Sequence variants of a minibinder against the transcriptional regulator TrmB

The target was the sugar-specific transcriptional regulator TrmB from Methanomethylovorans.

Target sequence: MKIESADILDEQSKEIIELLQNLGVGRTEAISIACLSCGKEITSHDIEQASGMRQPEVSVAMRPLRERGWIEERNEKKNSDKGRPVKYYKLIVPLREIIETFEEDIRQKNKEMEETLRHLKDLRGA

Starting binder sequence: SERAELERLLRQLQEAAFRQRGDGEVVALLNKFIQFAKEALAAVDESGPGSLFARRHLAYAVRLSQAAVDFFEESERQ

The two are predicted to dock like this:
């Protein structure tokens, strides 16, 4: 049975996408995370159908998720030996952890900049 | 615009870093502001001017850069 687009991106997904974008996540990465938040192993095609993203956009969006260790990937050969393998994606960390990571990235960068300003003032304020 | 303002502040920070090139500790601090400003400009270029994140990042970078420029220029007069 096919996974339907409404099972992948629903009303809650729109809120997730908006939240992630407000944390500085790019649109395609945010949409991809939202799609993967359905909790199922899904294909690039499933994401394309649910989101309207094209396959190259999906591939690019998955790179940062892979580098952070948030997804698992597997390839599955189709019945036709002449077709490209189908790539499946699965989120392996909870969405809450992803959101917290982006929030912490922002906090850490801002803290570093405030400390830098304080350091500059300390050097010249004497 | 805030983008143009940040570009101006970035040049002022770079000029300040050049003037202070004999003070490695000061230059290192100025370079952190320079890098942050460049990142904010890049975010606008990548996300477009309508992005809420990019606009907030730009506004914050302007405030930080202005504070650093103001403080450094005041210190040089004294």
């Amino acid at each position: 049975m096919k996974i339907e687009s409404a099972d992948i991106l629903d009303e809650q997904s729109k809120e997730i996408i908006e939240l992630l974008q407000n944390l500085g996540v790019g649109r395609t990465e945010a949409i991809s995370i939202a799609c993967l938040s359905c909790g199922k192993e899904i294909t690039s095609h499933d994401i394309e159908q649910a989101s309207g993203m094209r396959q190259p956009e999906v591939s690019v969006a998955m790179r940062p998720l892979r580098e952070r260790g948030w997804i698992e990937e597997r390839n599955e050969k189709k019945n036709s030996d002449k077709g490209r393998p189908v790539k499946y994606y699965k989120l392996i960390v909870p969405l809450r952890e992803i959101i917290e990571t982006f929030e912490e990235d922002i906090r850490q960068k801002n803290k570093e900049m405030e400390e830098t300003l304080r350091h500059l003032k300390d050097l010249r304020g004497a | 615009s805030e983008r143009a303002e940040l570009e101006r502040l970035l040049r002022q920070l770079q000029e300040a870093a050049f003037r202070q090139r004999g003070d490695g500790e000061v230059v290192a601090l100025l370079n952190k502001f320079i890098q942050f400003a460049k990142e904010a400009l890049a975010a606008v270029d990548e996300s477009g001017p309508g992005s809420l994140f990019a606009r907030r990042h730009l506004a914050y970078a302007v405030r930080l850069s202005q504070a650093a420029v103001d403080f450094f220029e005041e210190s040089e007069r004294q």

All structures and effects on binding described here were computational predictions, not laboratory measurements.

Trial 1. The starting binder received Gln20→Asn/Ala67→Phe. Its Gln20 had hydrogen-bonded to target Arg124, and its Ala67, in helix 3, had rested against target Leu117. The pair was predicted to weaken binding. No reliable bound arrangement emerged, so the cause remained uncertain, although the shorter amide may have fallen out of reach or the phenyl ring may have crowded the interface.

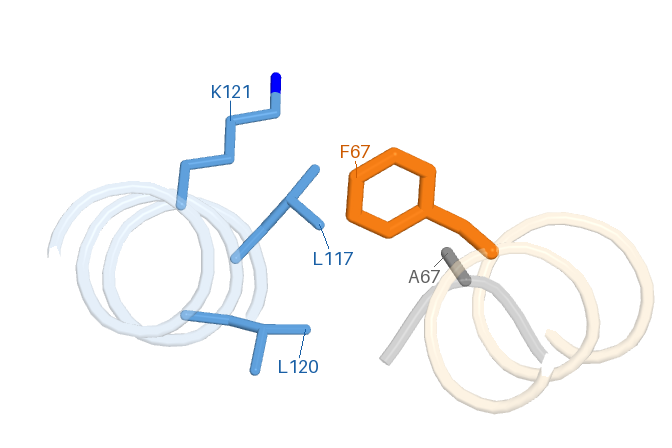
Ala67→Phe near target Leu117, Leu120 and Lys121, with the old side chain gray, the new one orange and target residues blue. Only one of the repeated predictions is pictured each time, with dashes for its possible hydrogen bonds; the description keeps to bonds found in a majority of the models.

Trial 2. Phe33→Ile/Leu64→Arg altered two binder residues touching target Met113; Phe33, in helix 2, had also met target Thr116 and Leu117. Predicted binding weakened greatly, and the binder could not be placed with confidence. Removing a ring from this largely nonpolar patch or introducing a charge could each have been responsible.

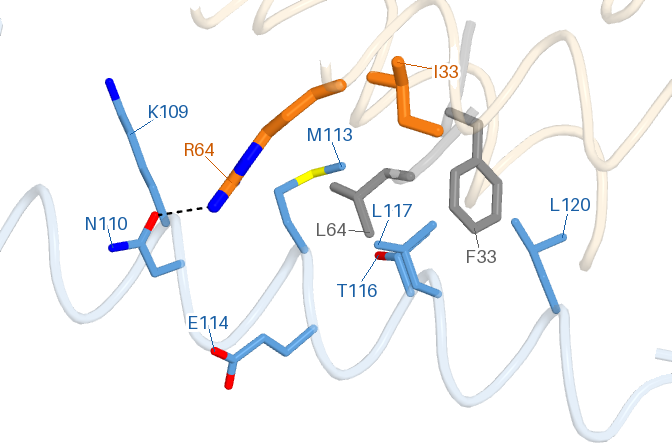
Phe33→Ile/Leu64→Arg near target Met113, Thr116 and Leu117.

Trial 3. Phe71→Trp/Ser75→Trp enlarged two residues late in helix 3. Both had contacted target Arg124, and Phe71 also target Leu120 and Lys121. Predicted binding was essentially unchanged. Trp71 hydrogen-bonded to the backbone of target Leu120, and the Trp75 backbone to target Arg124, while binder Leu29 lost target Thr116. The new bonds may merely have replaced bonds to water.

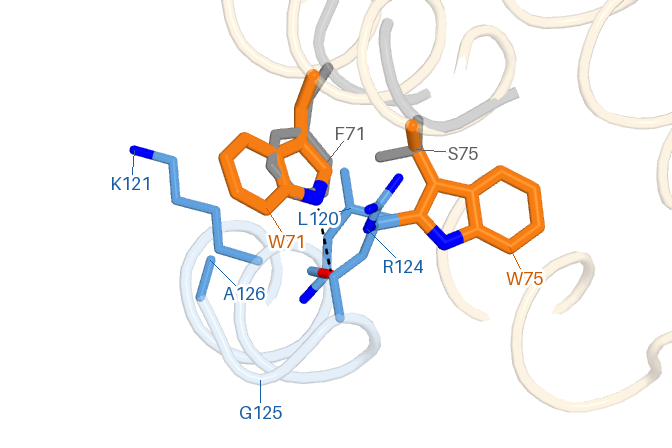
Phe71→Trp/Ser75→Trp beside target Leu120, Lys121 and Arg124.

Trial 4. Glu39→Lys/Phe71→Lys replaced a glutamate that grazed target Lys109 and the ring lying against target Leu120, Lys121 and Arg124. The edits made little difference to modelled binding. Lys39 had no stable partner and Lys71 retained only target Lys121, suggesting that the ring was dispensable.

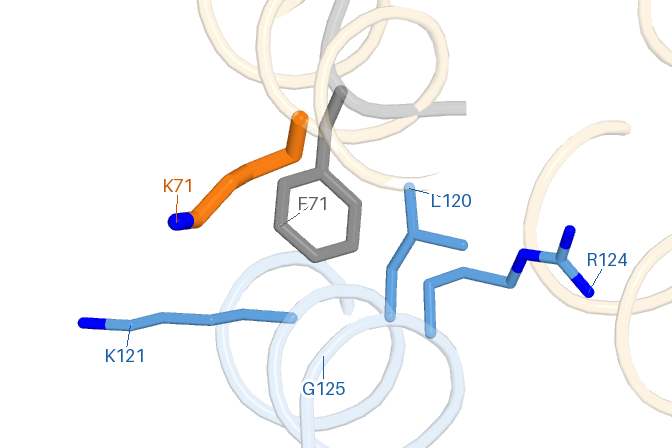
Phe71→Lys beside target Leu120, Lys121 and Arg124.

Trial 5. Phe53→Tyr/Tyr60→Phe added one hydroxyl to helix 3 and removed another. Phe53 had touched target Leu23 and Gly24; Tyr60 had touched target Asn110 and hydrogen-bonded to target Glu114. Binding was predicted to stay about the same. Tyr53 additionally reached target Asn22 and Ile106, Phe60 kept both neighbors without the hydrogen bond, and binder Leu64 gained target Leu117. The individual effects could not be separated.

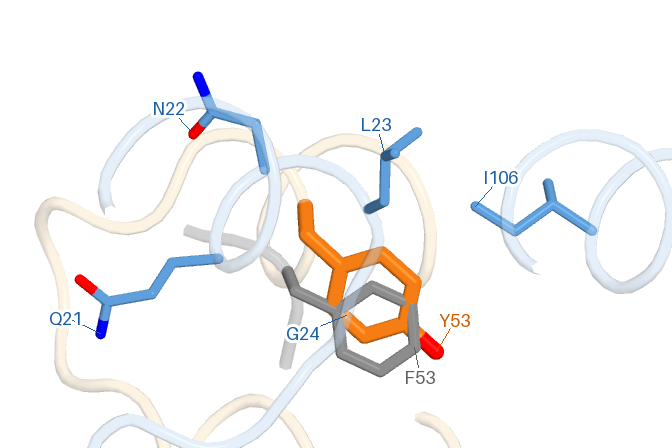
Phe53→Tyr among target Asn22, Leu23, Gly24 and Ile106.

Trial 6. Leu64→Arg/Ala68→Met changed the leucine against target Met113 and an alanine that only brushed target Leu117 and Leu120. This was predicted to weaken binding severely, and no dependable complex was obtained. Both variants containing Arg64 fared similarly, hinting that charge was poorly tolerated there, although that edit was never tested alone.

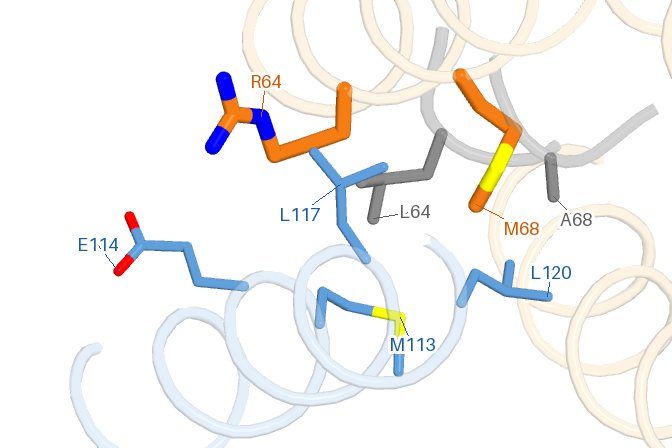
Leu64→Arg/Ala68→Met near target Met113, Glu114, Leu117 and Leu120.

Trial 7. Ser47→Phe/Ser51→Asn replaced serines in helix 2 and the following loop, neither with a persistent target contact. The pair was predicted to strengthen binding greatly and became the running best. Phe47 lay across the target loop of Gly24, Val25 and Gly26, and Asn51 hydrogen-bonded to the backbone of target Gln21. Glycines leave the backbone accessible to a flat ring, which probably helped, but either edit could have supplied the gain.

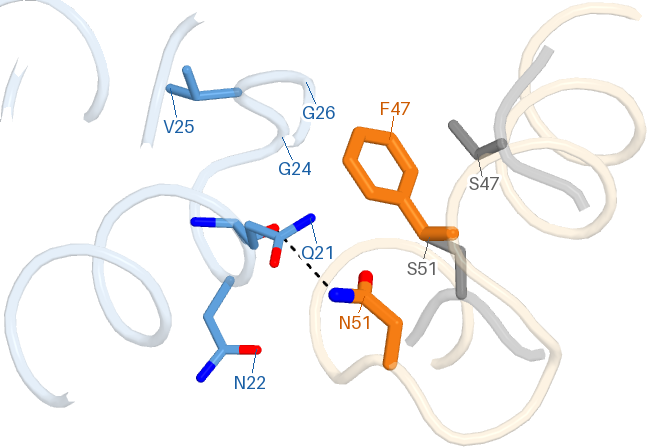
Ser47→Phe/Ser51→Asn beside target Gln21, Asn22, Gly24, Val25 and Gly26.

Trial 8. Phe53→Tyr was made alone, at a residue that now contacted target Asn22, Leu23, Gly24 and Ile106. Predicted binding strengthened, and the edit was carried forward. Tyr53 kept those partners and added a backbone-to-backbone hydrogen bond with target Asn22. Since that bond did not involve the hydroxyl, tyrosine may have helped by subtly reseating this region.

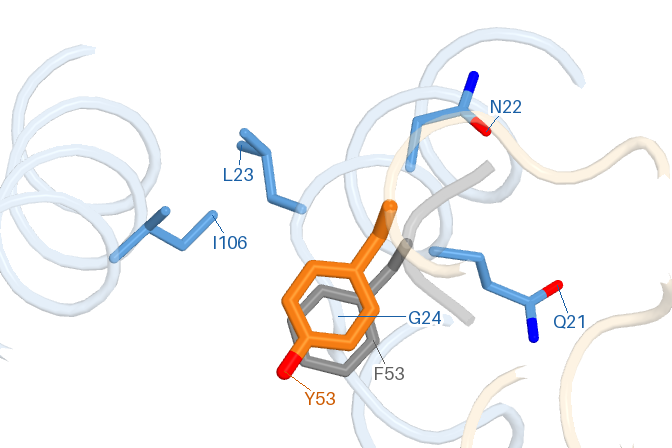
Phe53→Tyr with target Gln21, Asn22, Leu23, Gly24 and Ile106.

Trial 9. Glu39→Asp/Tyr53→Thr shortened a glutamate, by now salt-bridged to target Lys109, and removed the ring against target Asn22, Leu23, Gly24 and Ile106. Modelled binding weakened sharply. The salt bridge disappeared, and Thr53 stayed packed against only target Leu23, despite hydrogen bonds to the target backbone. Binder Phe47 lost target Gln21, and binder Asn51 its bond to target Asn22. Backbone bonds apparently could not offset these combined losses.

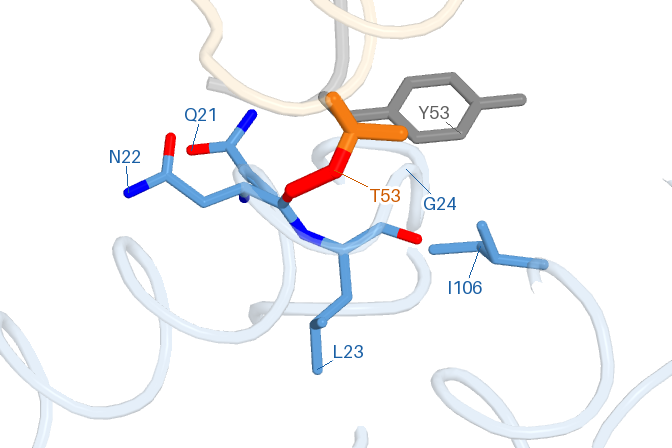
Tyr53→Thr among target Asn22, Leu23, Gly24 and Ile106.

Trial 10. Tyr60→Phe/Phe71→Val replaced a tyrosine hydrogen-bonded to target Glu114 and the target Asn110 backbone, and the ring against target Leu120, Lys121 and Arg124. The edits were predicted to strengthen binding, and both entered the running best. Phe60 kept its packing without those bonds, Val71 retained target Leu120 and Arg124, and binder Leu64 gained target Leu117. Smaller side chains may have let helix 3 settle better, though neither edit was isolated.

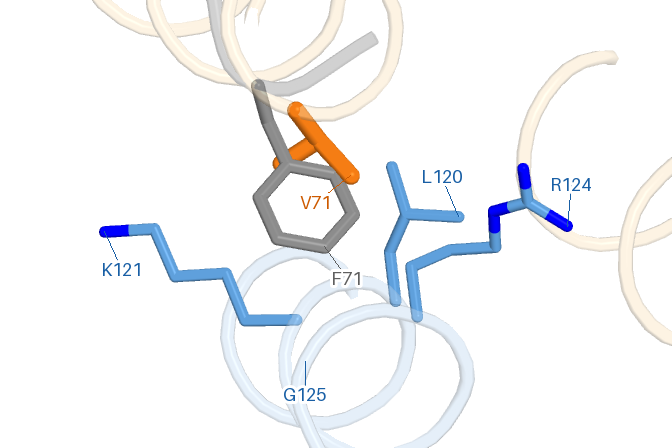
Phe71→Val beside target Leu120, Lys121 and Arg124.

Trial 11. Phe47→Leu exchanged the ring covering target Gln21, Gly24, Val25 and Gly26 for a branched side chain. Weaker binding was predicted. Leu47 reached only target Gly24, and binder Asn51 and Leu52 lost hydrogen bonds to target Asn22. Hydrophobicity alone therefore seemed insufficient at this loop.

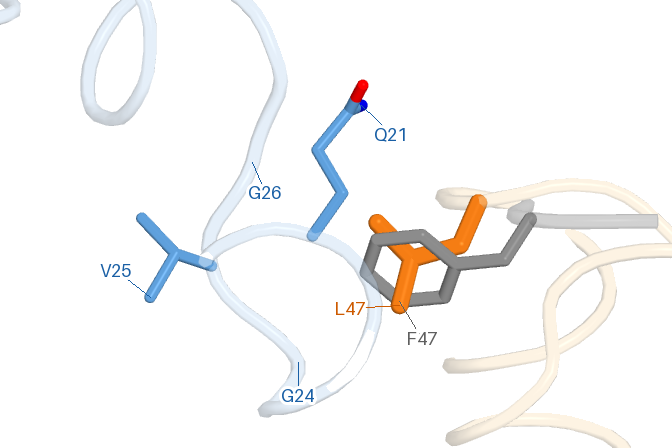
Phe47→Leu beside target Gln21, Gly24, Val25 and Gly26.

Trial 12. Leu41→Ile altered a helix 2 residue with no lasting target contact. Computed binding hardly moved. Isoleucine likewise found no partner, consistent with a conservative exchange outside the interface.

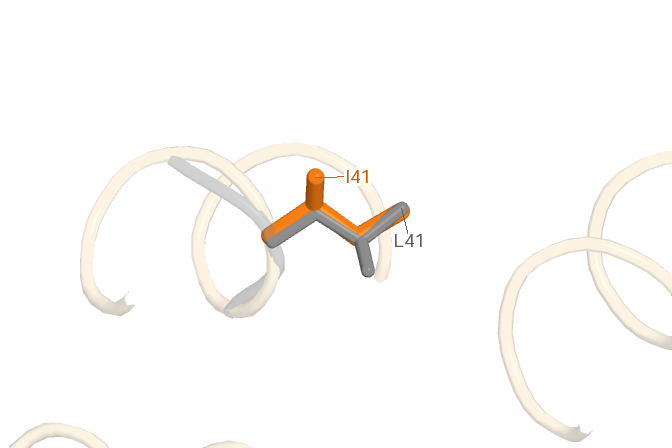
Leu41→Ile, with no target residue near enough to be drawn.

Trial 13. Phe47→Glu/Tyr53→Phe changed the ring on target Gln21 and the adjoining loop, and the tyrosine against target Asn22, Leu23, Gly24 and Ile106. The combination was predicted to weaken binding greatly. Phe53 preserved its contacts, whereas Glu47 only skimmed the target and binder Asn51 lost its bond to target Asn22. This pointed toward the carboxylate as a poor substitute for a ring, although losing the hydroxyl may have contributed.

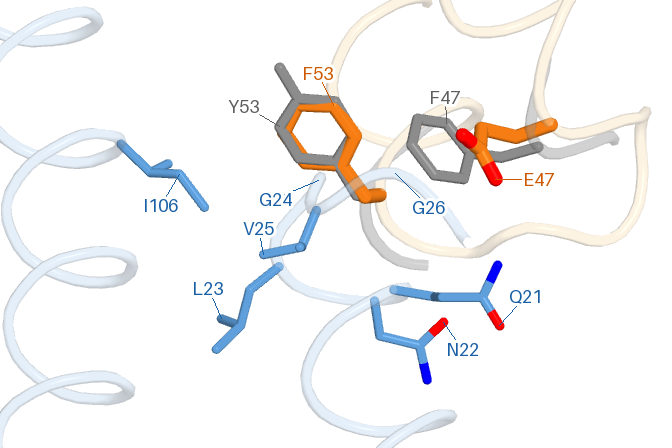
Phe47→Glu/Tyr53→Phe with target Gln21 through Gly26 and Ile106.

Trial 14. Gln20→Asp/Phe47→Met replaced the helix 1 hydrogen-bond partner of target Arg124 and the ring spanning target Gln21, Gly24, Val25 and Gly26. Predicted binding weakened. Asp20 formed a salt bridge with target Arg124, but Met47 missed target Val25 and Gly26, and binder Asn51 again lost target Asn22. Reduced loop coverage was the likelier cause, as with leucine.

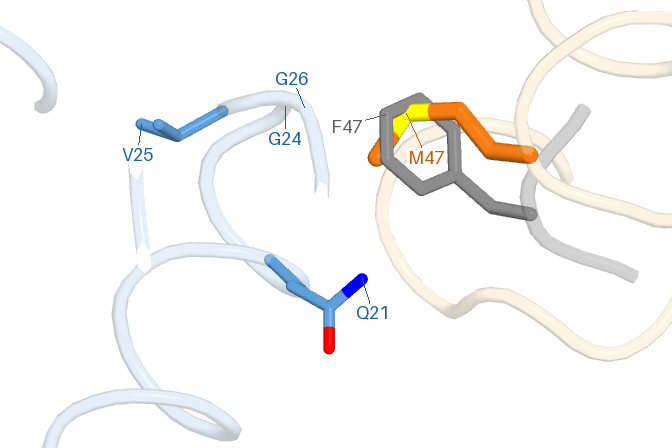
Phe47→Met beside target Gln21, Gly24, Val25 and Gly26.

Trial 15. Phe33→Leu shrank a residue touching target Met113, Thr116, Leu117 and Leu120. No appreciable change in binding was predicted. Leu33 kept only target Met113 and Thr116, and binder Val71 lost target Leu120. New contacts may have compensated: binder Val26 and Leu30 met target Leu123 and Leu120, respectively, and binder Arg63 formed a salt bridge with target Glu114.

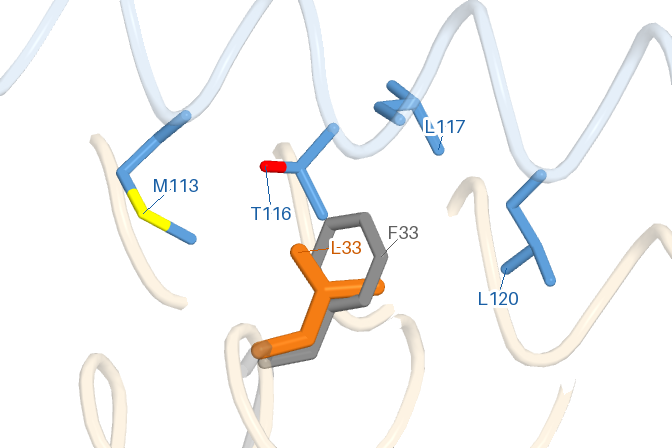
Phe33→Leu facing target Met113, Thr116, Leu117 and Leu120.

Trial 16. Tyr53→His/Ala67→Gly reduced the ring against target Asn22, Leu23, Gly24 and Ile106 and removed the methyl group against target Leu117. These edits were predicted to weaken binding. His53 no longer reached target Ile106, and Gly67 scarcely met target Leu117. Either loss could have mattered, as could glycine's tendency to destabilize helices.

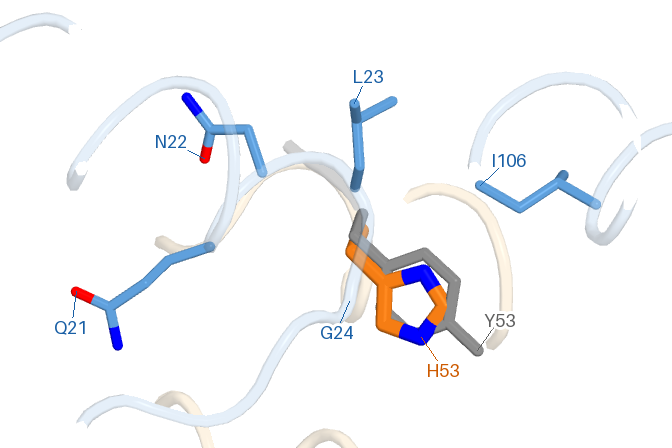
Tyr53→His among target Asn22, Leu23, Gly24 and Ile106.

Trial 17. Phe72→Asp put an acid in place of a ring contacting target Leu120 and Arg124. Modelled binding remained comparable. Asp72 made only marginal contact, but binder Ser75 leaned against target Arg124 and binder Glu76 formed a salt bridge with it, possibly making up the difference.

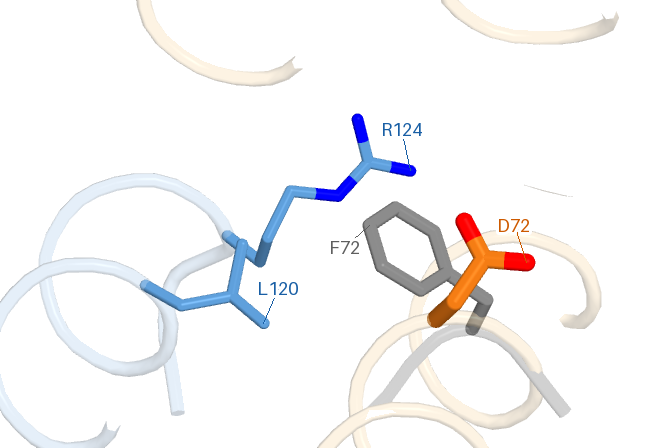
Phe72→Asp beside target Leu120 and Arg124.

Trial 18. Val26→Trp enlarged a helix 2 residue at the fringe of target Leu120, Leu123 and Arg124. The edit was predicted to be roughly neutral. Trp26 settled against target Leu120 and Leu123 while binder Phe72 lost target Leu120 and Arg124, so one aromatic contact seemed to replace another.

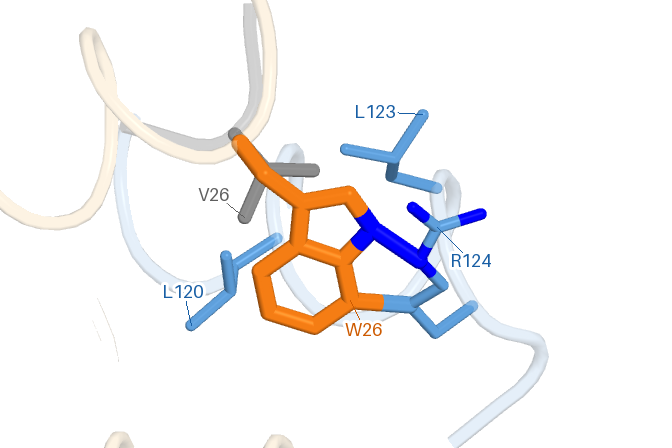
Val26→Trp facing target Leu120, Leu123 and Arg124.

Trial 19. Val71→Gln introduced an amide where valine had touched target Leu120 and Arg124. Predicted binding held about level. Gln71 kept both partners and added target Lys121, while binder Arg63 paired with target Glu114. The tolerance for such different side chains at position 71 suggested a partly exposed site.

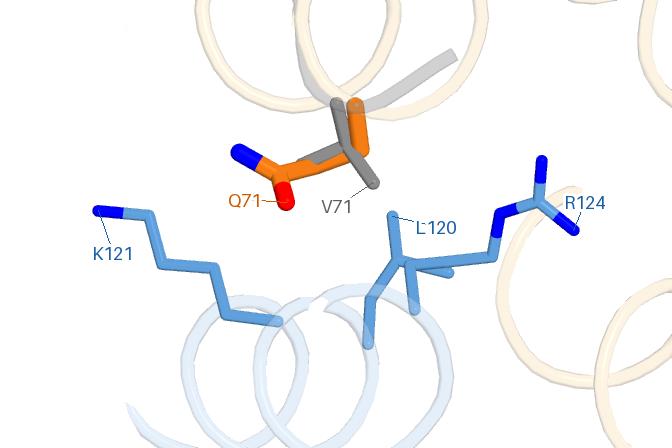
Val71→Gln beside target Leu120, Lys121 and Arg124.

The best design overall came from trial 10 and carried Ser47→Phe/Ser51→Asn/Phe53→Tyr/Tyr60→Phe/Phe71→Val. It was predicted to bind far more strongly than the starting binder, with a confidently modelled interface.

Final binder sequence: SERAELERLLRQLQEAAFRQRGDGEVVALLNKFIQFAKEALAAVDEFGPGNLYARRHLAFAVRLSQAAVDVFEESERQ

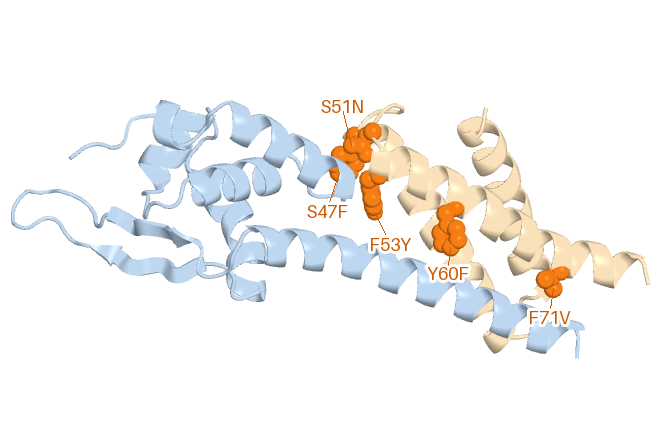
The final complex, with the target pale blue, the binder pale orange and side chains differing from the start shown as orange spheres.

The predictions favored a binder that covered both the target's Gly24–Gly26 loop region and its helical face from Ile106 to Arg124. Near the loop, they preferred phenylalanine at binder position 47 and tyrosine at 53, accompanied by a hydrogen-bonding asparagine at 51. Along the helix, nonpolar binder Leu29, Phe33, Phe36, Phe60, Leu64 and Ala67 carried much of the packing, with leucine also accepted at 33, while binder Gln20 and Glu25 hydrogen-bonded to target Arg124 and His119, respectively. Binder positions 71 and 72 tolerated polar or charged residues, and added bulk at 26, 71 and 75 brought no clear benefit. The predictions disfavored the nonaromatic replacements tried at 47 and, on the evidence of paired edits only, threonine or histidine at 53, arginine at 64, and phenylalanine or glycine at 67.